The target is a thioesterase superfamily protein: MATINCNDTLAVACHRIFAADLNEHGTLFGGRILDLVDREASIAAMRVERQTVVTATFDHVDFVAPFKIDDSMCLEAYVTGFGSRSIEVFAKVTGEHLKTGDRFLGFTCFATFVIDEPDAQVKFEQVIPTTPEQQQTCAHYADRVALRRQTRQASLALSQHIDTAFPWSNKN

The starting minibinder: SDEEYEDLSLEEIVEILREFAEEHGINLTIEVEDTDLEEVRRYFRFIKRDIAWIAERYSRNISVSFEPDGVWVENVR

Computed backbone of the complex, before any changes:
Amino acid sequence: MATINCNDTLAVACHRIFAADLNEHGTLFGGRILDLVDREASIAAMRVERQTVVTATFDHVDFVAPFKIDDSMCLEAYVTGFGSRSIEVFAKVTGEHLKTGDRFLGFTCFATFVIDEPDAQVKFEQVIPTTPEQQQTCAHYADRVALRRQTRQASLALSQHIDTAFPWSNKN
Amino acid sequence: SDEEYEDLSLEEIVEILREFAEEHGINLTIEVEDTDLEEVRRYFRFIKRDIAWIAERYSRNISVSFEPDGVWVENVR
Repeated sequence: MATINCNDTLAVACHRIFAADLNEHGTLFGGRILDLVDREASIAAMRVERQTVVTATFDHVDFVAPFKIDDSMCLEAYVTGFGSRSIEVFAKVTGEHLKTGDRFLGFTCFATFVIDEPDAQVKFEQVIPTTPEQQQTCAHYADRVALRRQTRQASLALSQHIDTAFPWSNKN
Repeated sequence: SDEEYEDLSLEEIVEILREFAEEHGINLTIEVEDTDLEEVRRYFRFIKRDIAWIAERYSRNISVSFEPDGVWVENVR
């Protein structure tokens, strides 16, 4: 059984938020957090096979606490499981209130990436966690896969009924 | 405390980071896009702290990217 350590995939970044990234309420947009997380999580996924990946889904997305001006951000992402052509990544964003030094958890999610190359497959079958956090995030991978499959089936069924015509069509 | 950075050009800031990296055995790659120099000056001591923290805990190969909407300090493998 081919294995890889979570830490061999670990992507860590500190990101300094500029005022231009804040919404009218003085907090970082949730969409911007997802953008930053997608970047960092894709780096972790690419460290598995050194191949281009595409984001397939985000799940278990929790916006735990807002990020404001004068907060520091640290993003951490690592691989938590594999399918034959898919790579699951856990991502978290921690913060520091720079005025007080208090640290907090701001965001967590799982992201699934798919290898872009048509015939390529993931050569690893299992990740090996080495920290208590990694043990928790790597646990239940099979349950998350089962839930994603179930959710995807429902989404595909809905997609057959989504109208893609122009909303202003002159056809009566 | 942090006023020594308020008049620095981006080129001077980059040079300070390169010197800091050399003194601490850090292999530093710096990417510069169009960025907000006033924000960079405001947070520069924290950018240096982030480099040191990643070097100590994760990797001595570090990338710093100055971008229009932020600064990334990131481990490299």

All structures and shifts in binding described here are computed predictions, unconfirmed by measurement.

What is the expected effect of the binder change p.Asn75Met, relative to the starting design?

Prediction: Binding likely improves, and this candidate becomes the working design. On the binder's third strand, Met75 gives up asparagine's side-chain hydrogen bonds but keeps the backbone bonds to target Val12 and Arg47. It still rests against Val12, a nonpolar neighbour that may prefer a greasy partner.

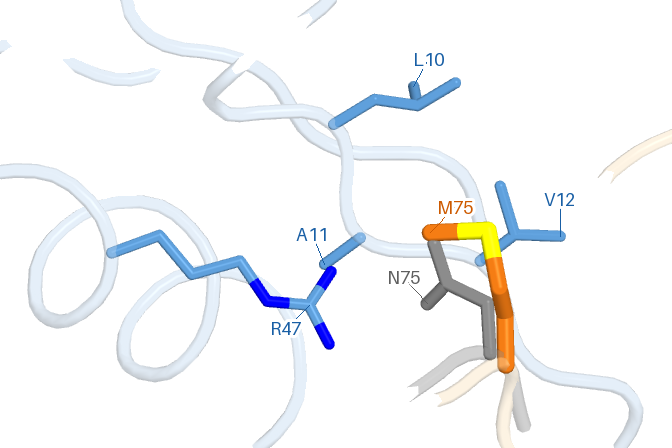
The p.Asn75Met site, with the old side chain gray, the new one orange, and target Leu10, Ala11, Val12 and Arg47 blue. In every panel, a dashed line is a polar contact in that particular model; the description keeps to bonds found in a majority of the models.

Is p.Tyr43Gln likely to hurt the interaction?

Prediction: No, it should help, so it joins the working design. On the binder's third helix, Tyr43 leans on target Arg16 and hydrogen-bonds to the backbone of target Ile69. Glutamine instead bonds to Arg16 and the backbone of target Ile17, while binder Ile47 gains contact with Arg16. A slimmer, flexible polar side chain seems to fit better here.

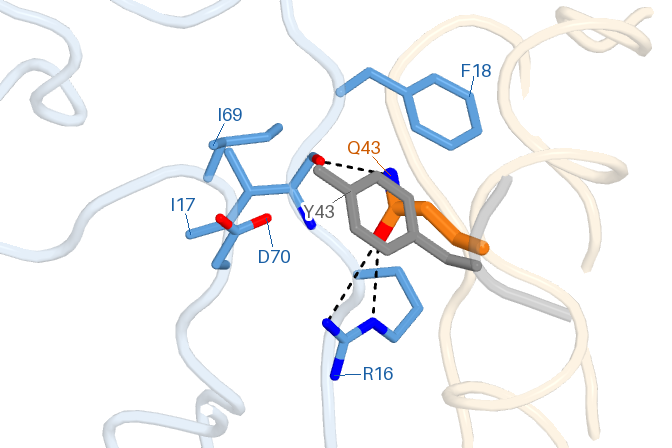
The p.Tyr43Gln site beside target Arg16, Ile17 and Ile69.

Do p.Glu39Asp and p.Glu67Tyr together bring stronger binding than the working design's?

Prediction: No, modelled binding weakens. Binder Asp39 preserves glutamate's contacts with target Phe18 and Ala19, but binder Tyr67 only grazes target Arg39, where glutamate forms a salt bridge. That lost charge pair is a plausible cause, though neither change is tested alone.

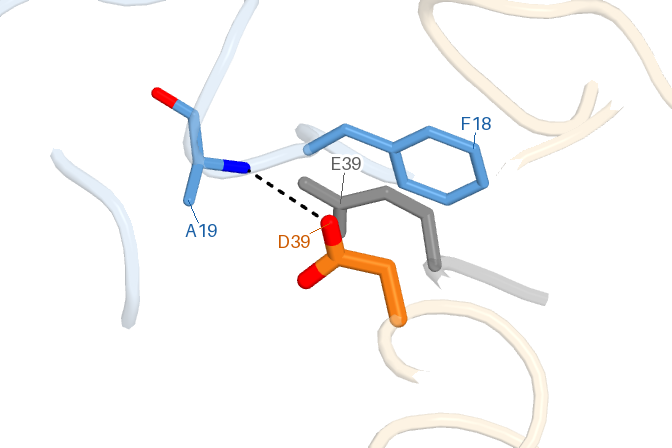
The p.Glu39Asp site beside target Phe18 and Ala19.

How is p.Glu33Gly expected to compare with the working design?

Prediction: Binding is likely comparable. This binder loop position has no lasting contact with the target as either residue. As with any tie or loss, the working design stays as it is.

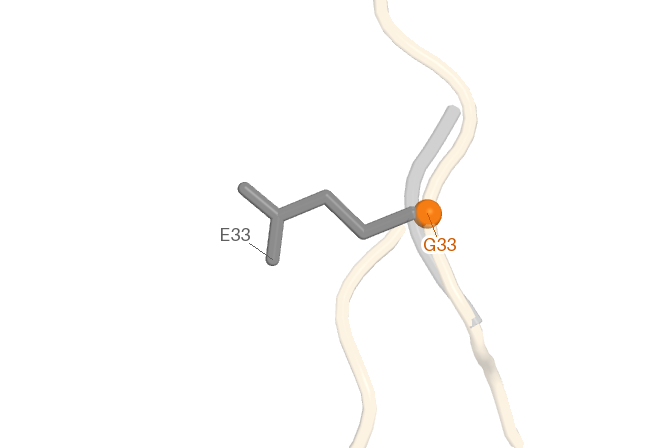
The p.Glu33Gly site, with no target residue near enough to draw.

Would p.Ile54Met harm the interaction?

Prediction: No, it probably stays the same. This helix residue shifts its packing from target Ala13 and Cys14 to Val12 and Ala13, apparently an even trade of nonpolar contacts.

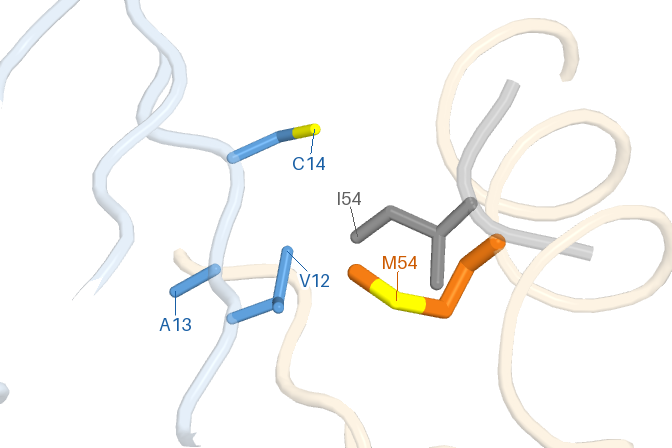
The p.Ile54Met site beside target Val12, Ala13 and Cys14.

Does pairing p.Arg42Gly with p.Val73Ala strengthen binding?

Prediction: No, computed binding roughly matches the working design's. Binder position 42 loses contact with target Ile69. Binder Ala73 keeps the hydrogen bond to target Cys14, which joins two backbones and so needs no valine side chain.

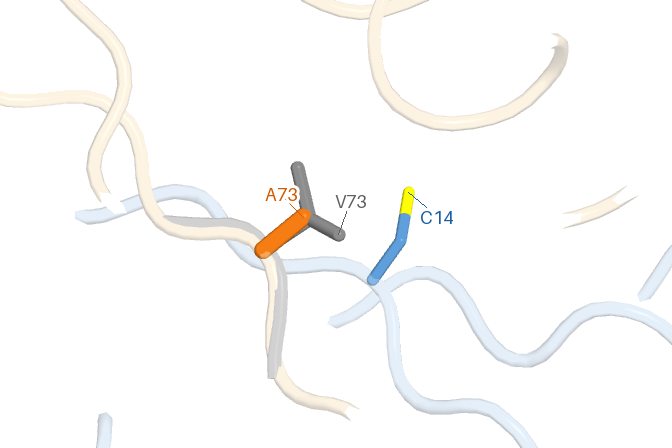
The p.Val73Ala site beside target Cys14.

What should we expect from p.Asp69Thr?

Prediction: Binding is likely similar. This binder loop residue trades its salt bridge, packing and backbone bond with target Arg32 for a side-chain hydrogen bond, and now touches target Asp21. Shedding a negative charge near that aspartate may offset the losses.

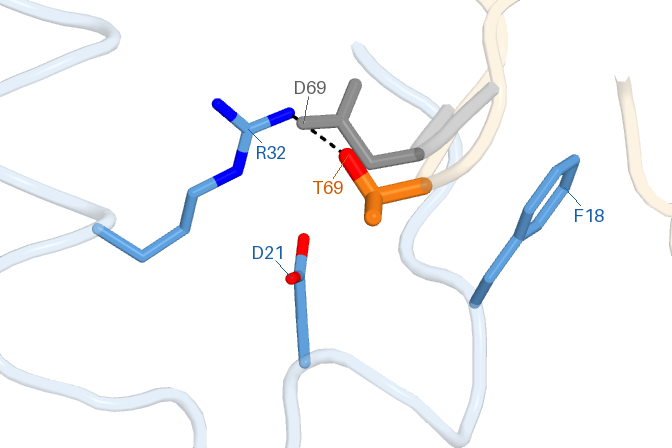
The p.Asp69Thr site beside target Phe18, Asp21 and Arg32.

Are p.Glu67Asn and p.Met75Leu together likely to hurt binding?

Prediction: Yes, the expected loss is large. Binder Asn67 cannot form the salt bridge to target Arg39, although binder Glu74 picks one up. Binder Leu75 holds on to target Val12 but loses target Leu10 and Arg47. Both candidates that remove Glu67 fare worse, hinting that its charge matters, but the leucine could share the blame.

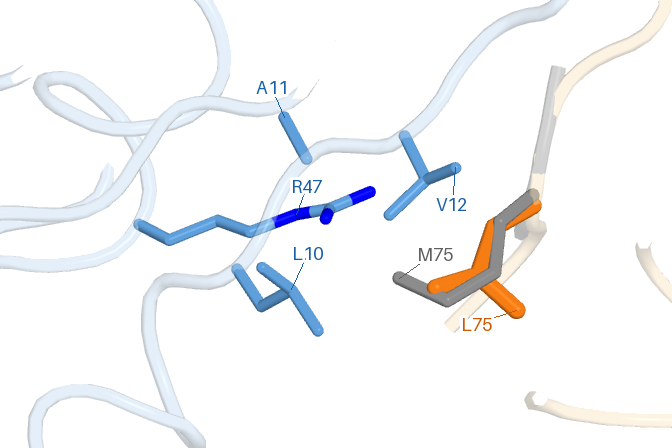
The p.Met75Leu site beside target Leu10, Val12 and Arg47.

Does combining p.Phe46Gln with p.Gly70Phe tighten binding?

Prediction: No, modelled binding weakens sharply. Binder Gln46 still lies against target Arg16 and Leu98. Binder Phe70 puts a ring against target His15, Arg32 and Arg39, and neighbouring binder Asp69 loses its backbone bond and packing with Arg32. Crowding is plausible, though the two changes' effects cannot be separated.

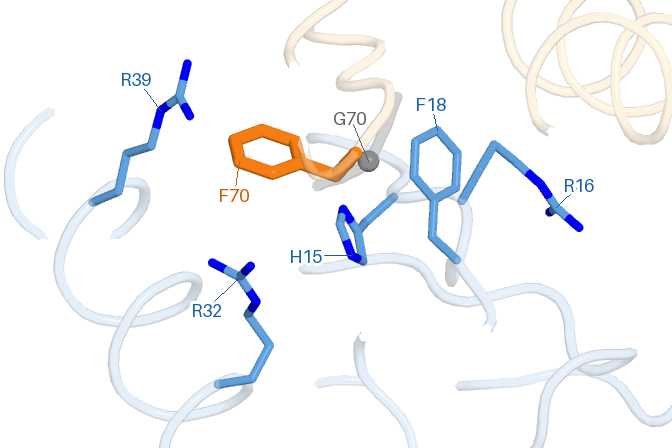
The p.Gly70Phe site beside target His15, Arg32 and Arg39.

What is the likely outcome of p.Pro68Asn?

Prediction: Binding should be comparable. Either residue in this binder loop merely brushes target Phe18, so there seems little to gain or lose.

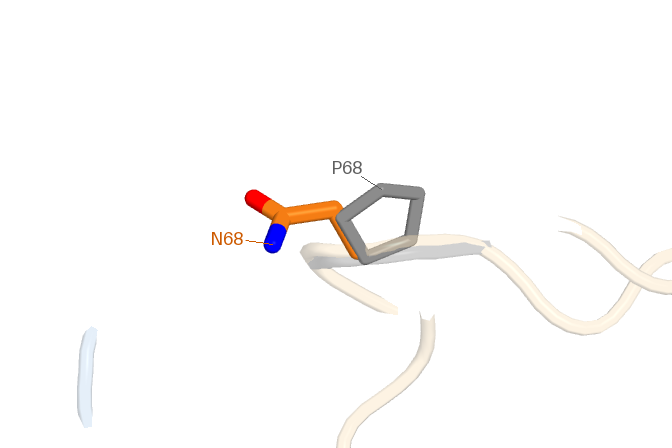
The p.Pro68Asn site, with no target residue within drawing range.

Is p.Asp50Pro likely to damage the interaction?

Prediction: Yes, probably severely, and the candidate cannot be placed reliably on the target. Binder Asp50 sits against target Cys14 and forms a salt bridge with target Arg16. Proline removes the charge and tends to break helices, so either effect could be responsible.

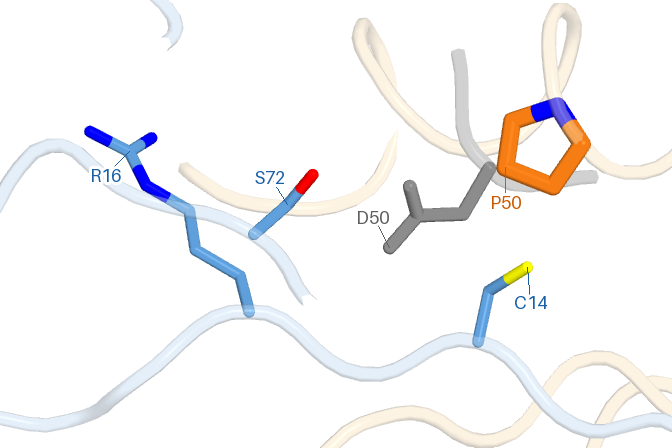
The p.Asp50Pro site with target Cys14, Arg16 and Ser72.

Do p.Ile54Leu and p.Val71Glu together make binding stronger?

Prediction: No, computed binding is far weaker, with no trustworthy arrangement of the complex. In the working design, binder Ile54 touches target Ala13 and Cys14, while binder Val71 nestles against target Arg16 and Phe18. Putting a charge beside that aromatic ring looks more disruptive than the conservative leucine swap, but this is an inference.

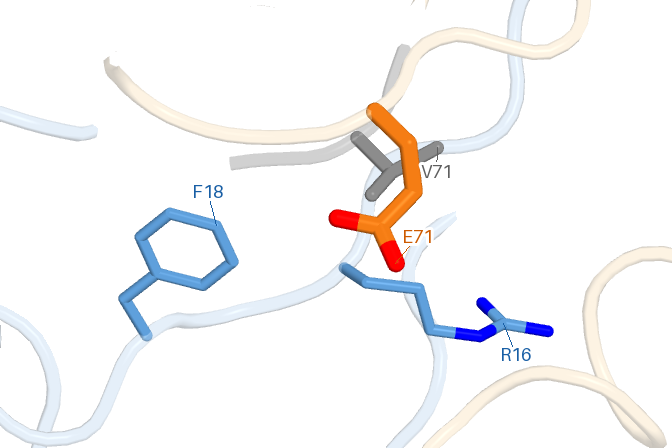
The p.Val71Glu site with target Arg16 and Phe18.

How should p.Gly70Leu fare against the working design?

Prediction: Binding is likely impaired. Leucine skims target residues including Arg32 and Leu36 without settling against them, and binder Ile47 loses contact with target Arg16. Binder Asp69 also loosens its hold on Arg32, as in the Phe70 candidate. Together, these results suggest that position 70 has little room for bulk.

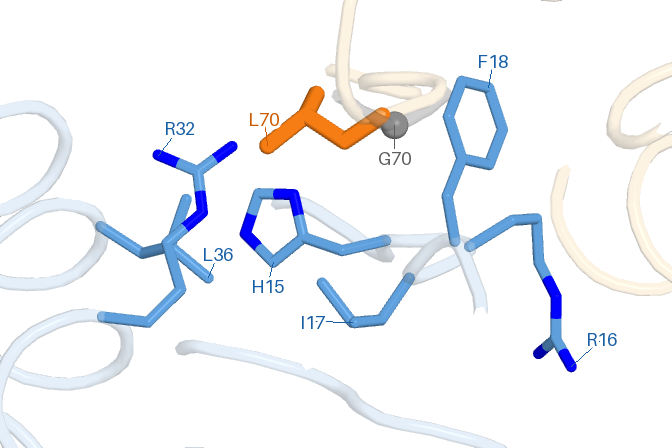
The p.Gly70Leu site beside target Arg16, Phe18, Arg32 and Leu36.

Would p.Arg49Ile hurt the interaction?

Prediction: No, it probably holds steady. Isoleucine drops this helix position's salt bridge to target Glu96, while binder Asp50 gains a hydrogen bond to target Ser72. The bridge may be worth little, or the new bond may compensate.

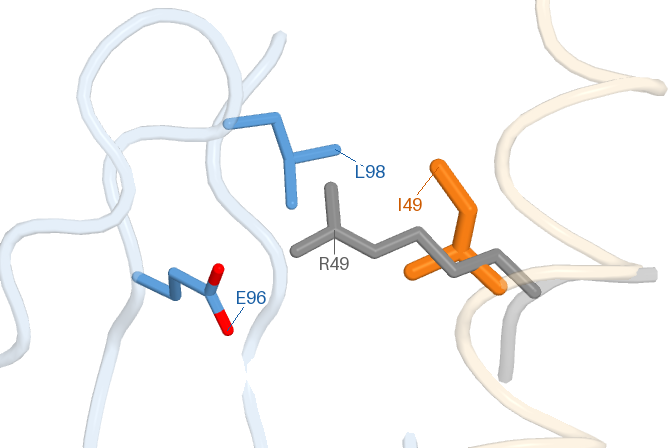
The p.Arg49Ile site beside target Glu96 and Leu98.

Does p.Val71Pro bring about stronger binding?

Prediction: No, binding is expected to weaken. Proline still touches target Arg16 and Phe18, but the backbone hydrogen bond to Arg16 disappears. Proline has no amide hydrogen to donate, which probably disrupts the pairing of binder and target strands.

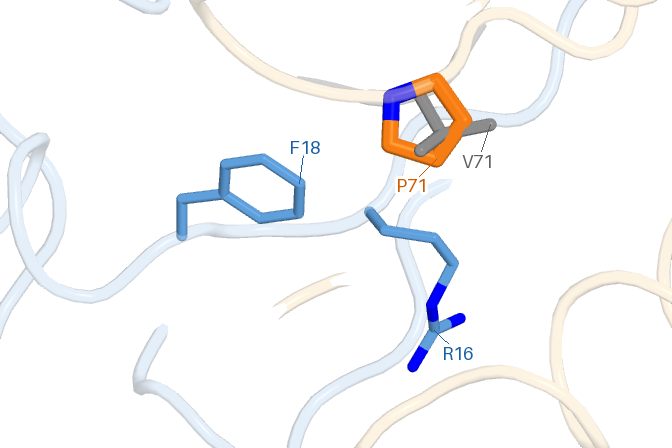
The p.Val71Pro site beside target Arg16 and Phe18.

What is the expected outcome of p.Phe46Gly with p.Arg49His?

Prediction: Binding likely improves, and both changes enter the working design. Binder Gly46 gives up most of the ring's contact with target Arg16 and Leu98. Binder His49 now meets Leu98 and replaces the salt bridge to target Glu96 with a hydrogen bond. Binder Gln43 also gains contacts with target Arg16, Phe18 and Ile69. The helix may sit more snugly, though neither change can take the credit alone.

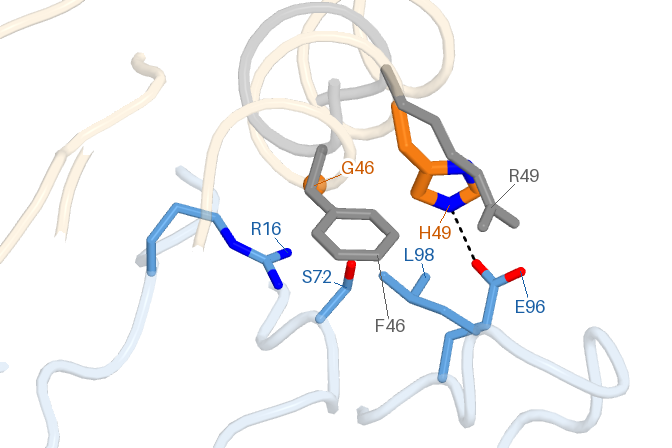
The p.Arg49His and p.Phe46Gly sites beside target Arg16, Ser72, Glu96 and Leu98.

Is p.Val40Thr likely to weaken the interaction?

Prediction: No, it probably stays the same. These similarly shaped side chains both sit at the fringe of target Phe18, where an added hydroxyl seems to matter little.

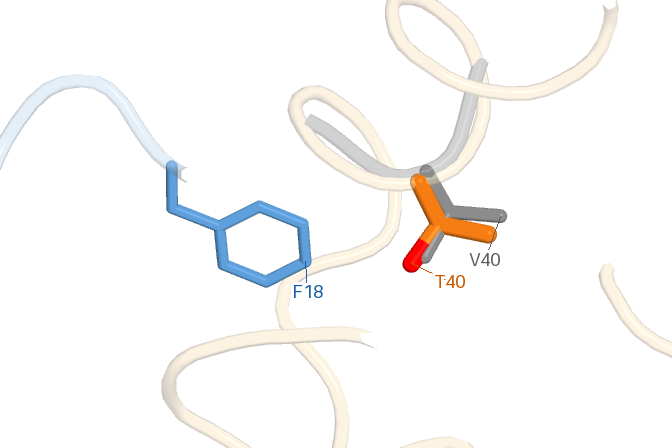
The p.Val40Thr site beside target Phe18.

Do p.Glu74Trp and p.Arg77Lys together strengthen binding?

Prediction: No, modelled binding is about level with the working design's. Binder Trp74 removes a negative charge near target Glu40 and reaches target Arg39 and Ile43. Binder Lys77 adds contacts with target Asn7 and Leu10 but leaves a positive charge beside target Arg47, and binder Met75 loses Leu10. The contacts do not clearly explain the tie.

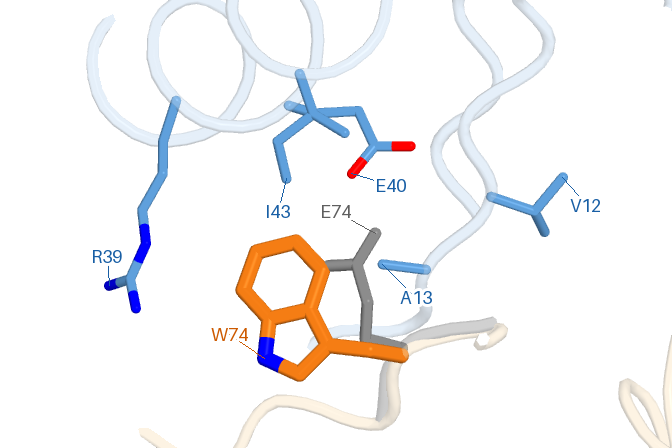
The p.Glu74Trp site beside target Ala13, Arg39, Glu40 and Ile43.

The best design overall carries p.Tyr43Gln, p.Phe46Gly, p.Arg49His and p.Asn75Met. It is predicted to bind far better than the start, with a confidently modelled interface.

Its sequence: SDEEYEDLSLEEIVEILREFAEEHGINLTIEVEDTDLEEVRRQFRGIKHDIAWIAERYSRNISVSFEPDGVWVEMVR

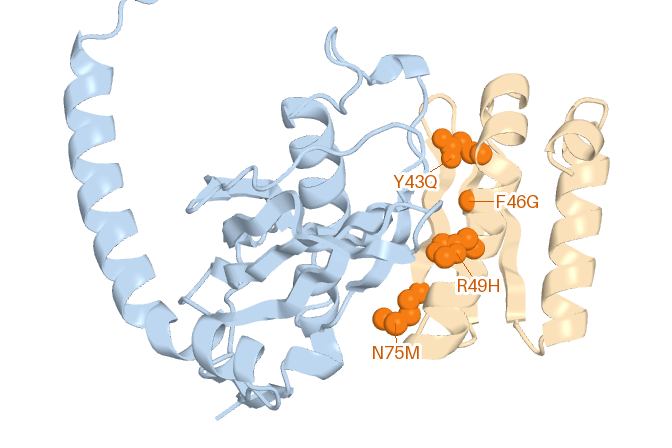
The whole final complex, with the target pale blue, the binder pale orange and side chains that differ from the start as orange spheres.

For this target, the predictions favor a binder strand whose positions 71, 73 and 75 pair backbone to backbone with target Arg16, Cys14 and Val12. Valine suits position 71 and methionine suits 75, while 73 tolerates alanine. Binder Trp72, never varied, lies across a patch that includes target His15 and Leu36.

On the binder's helix, they favor hydrogen-bonding glutamine at 43, aspartate at 50 facing target Arg16, a nonpolar residue at 54, and Gly46 combined with His49 near target Glu96 and Leu98. On the second strand, acidic Glu67 opposite target Arg39 appears worth keeping. They argue against proline at binder positions 50 and 71, bulk at 70 and, less certainly, a negative charge at 71.